Designing a Minibinder for a Streptomyces Phosphotransferase

The target, a Streptomyces phosphotransferase or one domain of it: MLVTAEPPLPAAWWSDLRMALVHLSAVHTDRTAVRQAYLDRAMPKYLAFLGGPVPTTPPSWSTAHGDLHWANLVGPELGILDWEGWGTAPAGYDAALLHAYSLGVPETAERLRHELSAILDSEEGRFAELVVTTELLQSAERGDNVELVPALRRRAGEVWHRMRAGAWPVAERTDQRQREGRNQWD

The starting binder, 70 residues long: SREELKRELQELAKDNGPNFDVEFEFLDDDNDISITFSPKPDSDADDDEDSDLMALLFSELLRYEREQRR

The target's site runs along a helix from Ser15 to Ala26 and into the following strand and loop, and includes loop residues such as Leu78, Trp83 and Trp86. The binder lays its second strand against the target's strand and its second helix across the rest. All structures here are modeled, so every effect on binding is a prediction rather than a measurement. Each mutant is compared with the parent sequence, the best design up to that point.

The first mutant combines D50N and R69V in the binder's helix. Asp50 touches target Arg31 and hydrogen-bonds to Trp86, while Arg69 forms a salt bridge with target Asp16. The mutant ranks about level, and the parent sequence stays. Asn50 keeps the hydrogen bond, but Val69 has no steady partner. Either the lost bridge is dispensable here or Asn50 compensates.

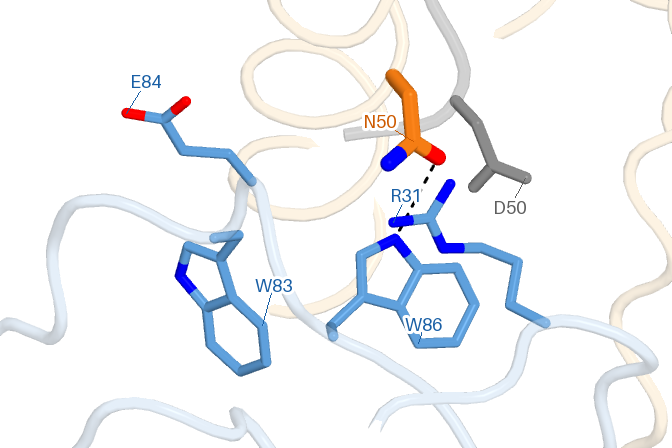
D50N near target Arg31, Trp83, Glu84 and Trp86, with the old side chain gray, the new one orange and target residues blue. Throughout, dashed lines are the polar contacts of just the one model drawn; the text counts only contacts that most of the models share.

L62V and R66P alter the same helix. Leu62 rests on target Ala20; Arg66 touches target Asp16 and hydrogen-bonds to the Leu78 backbone. The pair is predicted to bind worse and is dropped. The model finds no reliable placement for this binder. Proline may disrupt the helix, although valine could also contribute.

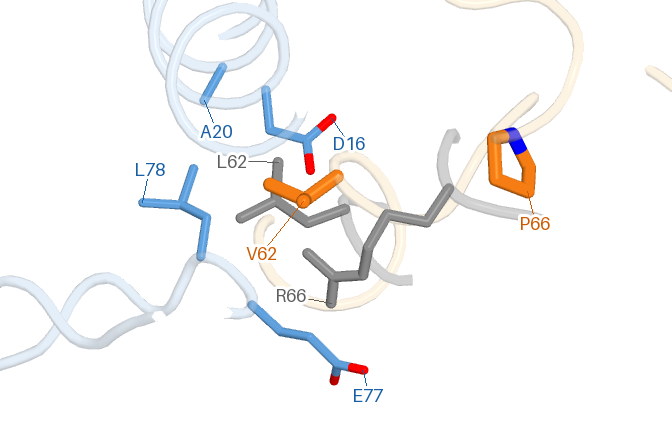
L62V and R66P near target Asp16, Ala20, Glu77 and Leu78.

D50S shortens the aspartate lying against target Arg31 and Trp86. This change is expected to enhance affinity and enters the parent sequence. Ser50 hydrogen-bonds to both residues. Since neutral asparagine brought no gain alongside R69V, serine's small size and hydroxyl may matter more than the removal of charge.

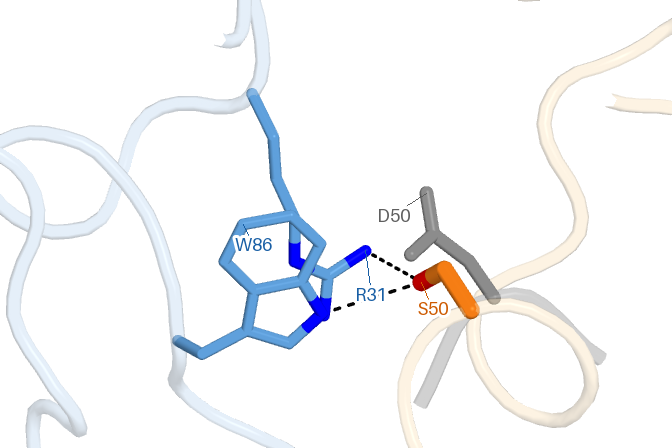
D50S beside target Arg31 and Trp86.

S51K and L62I come next. Ser51 hydrogen-bonds to the backbone of target Trp83 and touches Glu84, while Leu62 now leans on target Leu78. The mutant ranks lower and is discarded. Lys51 bridges to Glu84 and Ile62 adds contacts with target Ala20 and Ile80, but the binder's Ser34 and Ser50 lose hydrogen bonds to target Ala26 and Trp86. The new contacts may come at the expense of fit elsewhere.

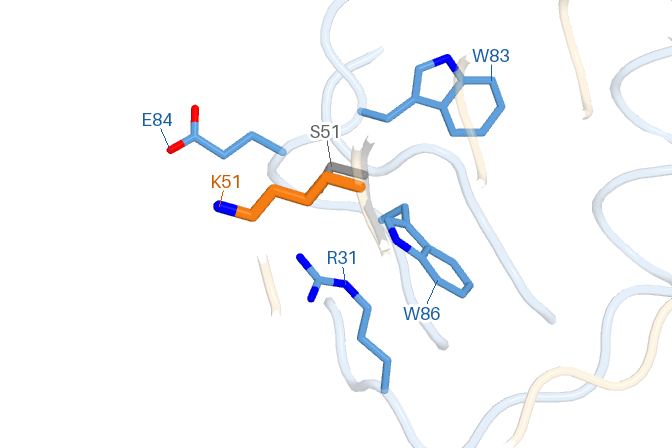
S51K among target Arg31, Trp83, Glu84 and Trp86.

A55S and L61V affect helix residues that sit on target Trp83 and His23, respectively. Together they are expected to reduce affinity, so neither is kept. Both contacts persist, leaving the cause unclear, though serine and valine each favor a helix less than the residue replaced.

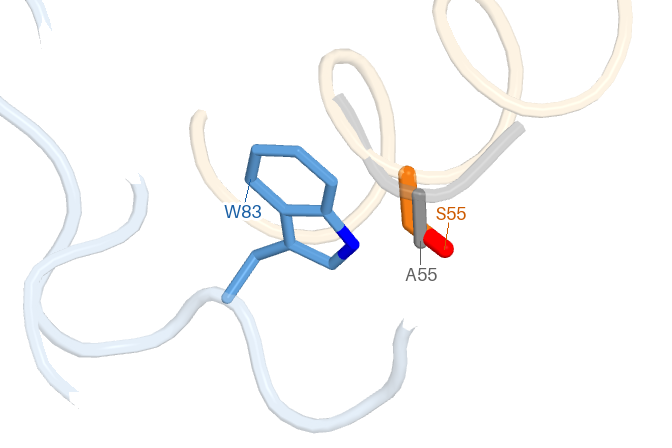
A55S against target Trp83.

Another mutant carries D47I, F58W and L62I. Asp47 pairs with target Arg31, Phe58 nestles among target Ala20, His23, Leu24, Val27 and Trp83, and Leu62 meets target Leu78. Predicted binding is worse, and the parent sequence stands. Trp58 adds a hydrogen bond to the Ala20 backbone and Ile62 touches more residues, but Ile47 loses the salt bridge. That loss or crowding by tryptophan could be responsible.

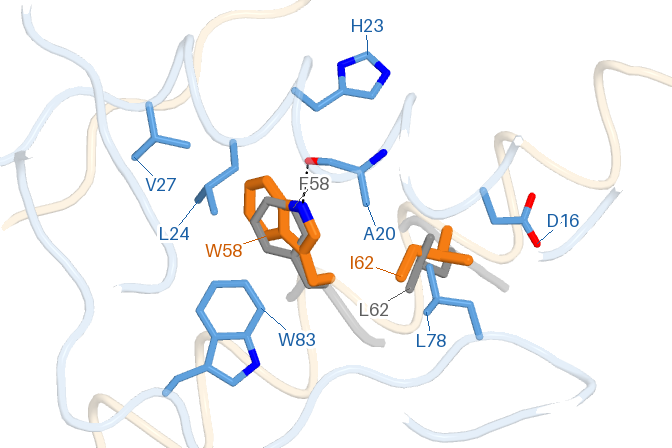
F58W and L62I with target Asp16, Ala20, His23, Leu24, Val27, Leu78 and Trp83.

S51G removes the side chain beside target Trp83 and Glu84, while L61I reshapes the one on target His23. This mutant ranks higher and becomes the parent sequence. Gly51 only grazes the target, and Ile61 still rests on His23. The contacts do not explain the gain, though a preference for little bulk at 51 would also fit the lysine result.

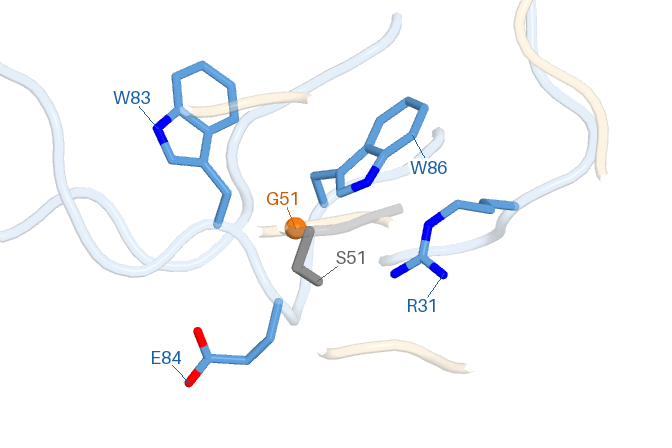
S51G near target Arg31, Trp83, Glu84 and Trp86.

D48N neutralizes a helix aspartate that just brushes target Glu84. Predicted affinity is essentially unchanged, and Asp48 stays. Asn48 is equally peripheral, suggesting that any repulsion between the acids matters little.

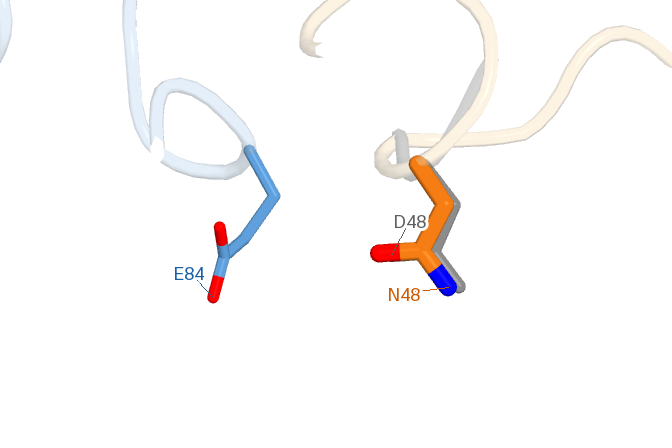
D48N near target Glu84.

D32S, R66Y and R69H arrive together. Asp32, in a binder loop, skims target Val22. Both arginines form salt bridges with target Asp16, and Arg66 also reaches target Glu77 and Leu78. The mutant ranks far lower and is rejected. Ser32 remains marginal, and neither Tyr66 nor His69 holds a steady contact. Losing both positive charges at this acidic patch is the likely cause.

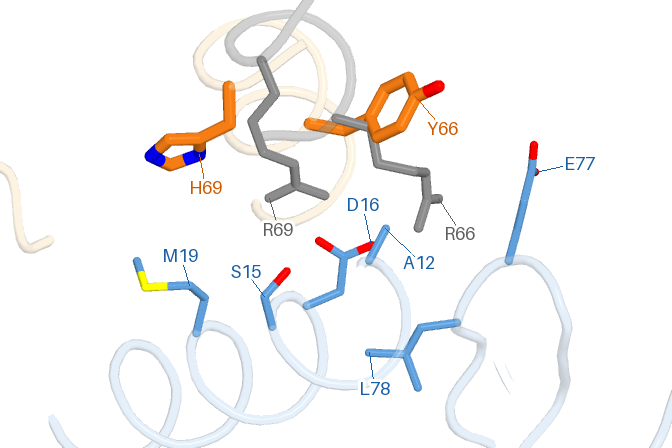
R66Y and R69H near target Ser15, Asp16, Met19, Glu77 and Leu78.

I33V and E65S shorten two neighbors of target His23: Ile33 presses against it from the loop, and Glu65 hydrogen-bonds to it from the helix. Affinity is expected to fall, so both are set aside. Val33 scarcely reaches the histidine, and Ser65 touches target Met19 instead. Loosening the hold on His23 from both sides probably explains the decline.

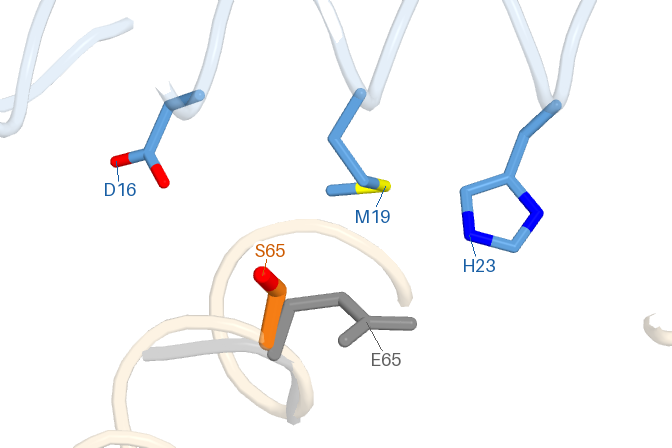
E65S near target Asp16, Met19 and His23.

P39A replaces a strand proline with no steady target contact, and E65D shortens the acid bonded to target His23. The pair is predicted to bind better and is carried forward. Asp65 keeps the hydrogen bond and also packs against the histidine. Ala39 has no steady partner, but the binder's nearby Phe37 gains a backbone hydrogen bond to target Thr29. A snugger acid, a more accommodating strand, or both may help.

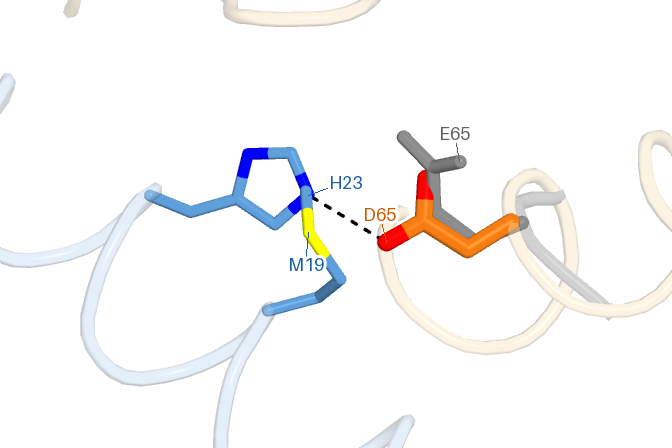
E65D beside target Met19 and His23.

S38T adds a methyl group to a strand serine with no lasting target contact. The ranking hardly moves, and the change is not adopted. Thr38 touches target Asp30, while the binder's Ser34 loses its hydrogen bond to target His28, perhaps an even trade.

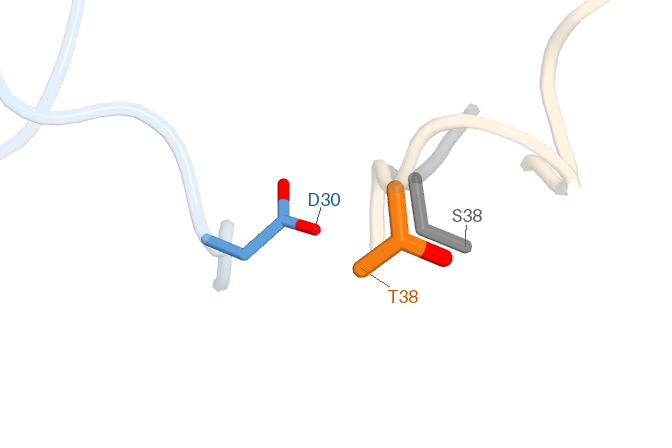
S38T beside target Asp30.

A55L enlarges the residue on target Trp83, and R66H replaces the arginine now bridging target Asp16 and Glu77. This mutant ranks lower, leaving the parent sequence in place. Leu55 gains contact with target Leu81, but His66 offers only a hydrogen bond to Asp16. Shorter and mostly uncharged, histidine is probably a poor substitute between these acids, though leucine may share the blame.

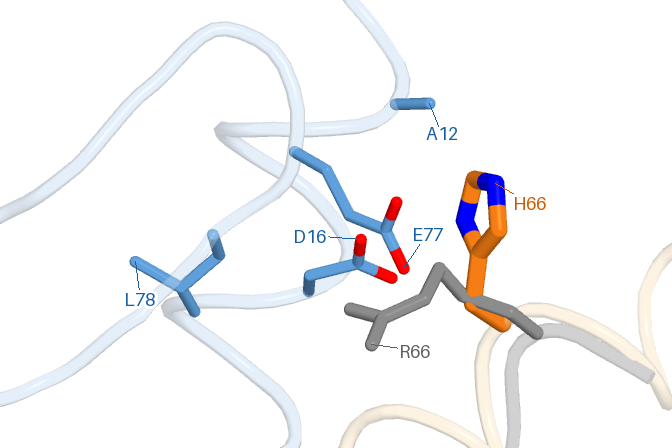
R66H near target Ala12, Asp16, Glu77 and Leu78.

F37M is paired with A55S. Phe37 packs against target Trp86 and makes backbone hydrogen bonds to His28 and Thr29; Ala55 lies on target Trp83. The changes are expected to reduce affinity and are dropped. Both tryptophan contacts survive, but the Thr29 bond disappears, as does the backbone bond from the binder's Ile35 to target Ala26. Weaker strand pairing is plausible, although Ser55 also appeared in an earlier lower-ranked mutant.

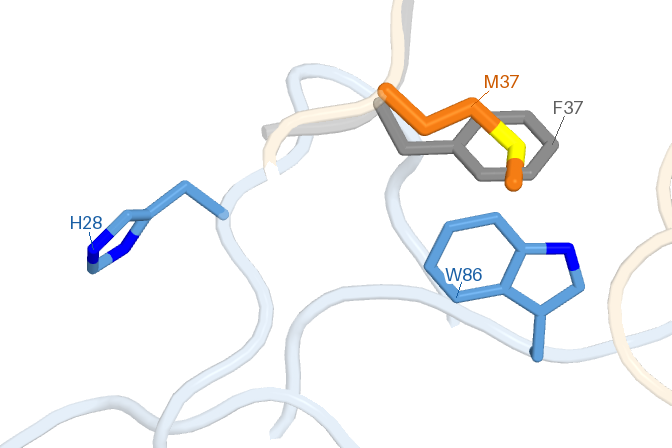
F37M beside target His28 and Trp86.

D32I, S38T and L62M span the binder's loop, strand and helix. Asp32 grazes target Val22 and His23, Ser38 lacks a steady partner, and Leu62 touches target Ala20 and Leu78. The combination ranks higher and becomes the parent sequence. Ile32 settles on His23, Thr38 meets target Asp30, and Met62 stretches across target Asp16, Met19 and Ala20. S38T alone made little difference, so nonpolar packing along the target's helix by Ile32, Met62 or both is the likelier source.

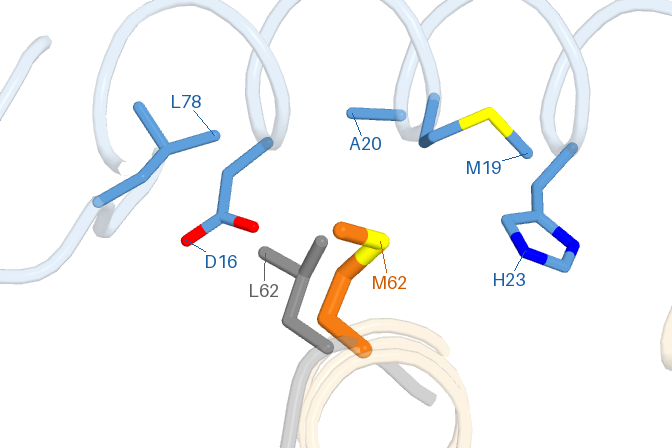
L62M with target Asp16, Met19, Ala20, His23 and Leu78.

D30T alters a binder loop residue with no steady target contact, and S34H replaces a strand serine hydrogen-bonded to the backbone of target Ala26. The mutant is predicted to bind better, and both changes are kept. Thr30 still has no regular partner, His34 packs on Ala26, and the binder's Asp65 gains contact with target Met19. Broader packing may outweigh the lost bond, though Thr30 could act indirectly.

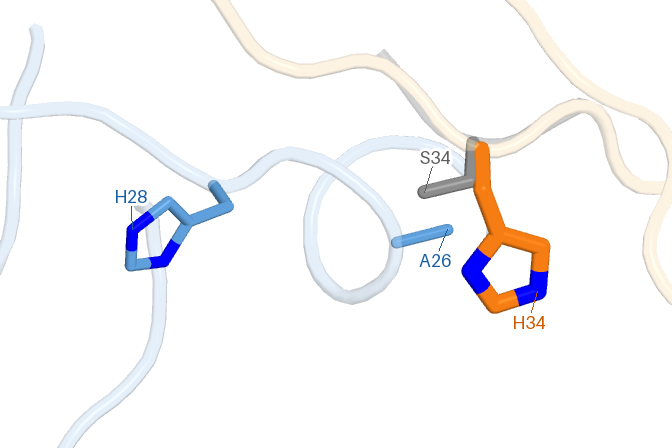
S34H near target Ala26 and His28.

This last mutant is the best overall, ranking far above the start with a confidently modeled interface. It carries D30T, D32I, S34H, S38T, P39A, D50S, S51G, L61I, L62M and E65D.

Its sequence: SREELKRELQELAKDNGPNFDVEFEFLDDTNIIHITFTAKPDSDADDDESGDLMALLFSEIMRYDREQRR

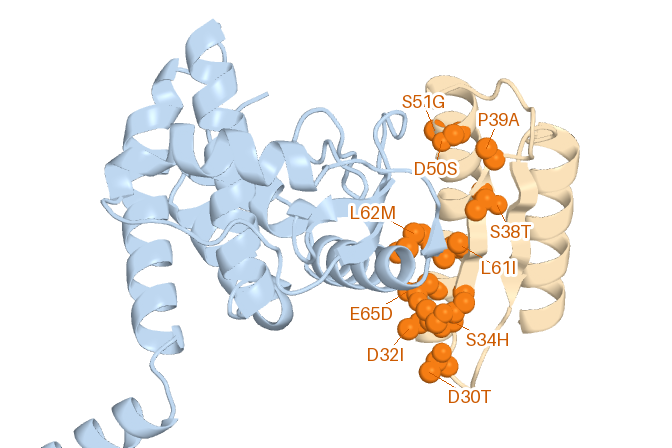
The final complex, with the target pale blue, the binder pale orange and side chains that differ from the start as orange spheres.

Against this target, the predictions favor a paired strand beside a helix with a nonpolar center and charged ends. On the binder's strand, Ile35 and Phe37 make backbone bonds along target Ala26 to Thr29, with His34 packing alongside. On its helix, Met54, Ala55 and Phe58 cover the nonpolar surface around target Trp83 and Trp86. Target His23 suits nonpolar neighbors at binder positions 32, 33 and 61 and a short acid at 65, while flexible Met62 lies over target Met19 and Ala20.

At one end of the binder's helix, the favored arrangement has Asp47 and a small hydroxyl at 50 facing target Arg31, with glycine at 51. At the other, Arg66 engages target Asp16 and Glu77, supported by the seemingly more dispensable Arg69. The predictions argue against replacing Arg66 or Ala55, placing valine or isoleucine at 62, adding bulk at 51 or 58, and losing the bonds to target His23 or along the strand. These cautions come from combined changes, so each is tentative, but they show that extra contacts alone do not ensure better predicted binding.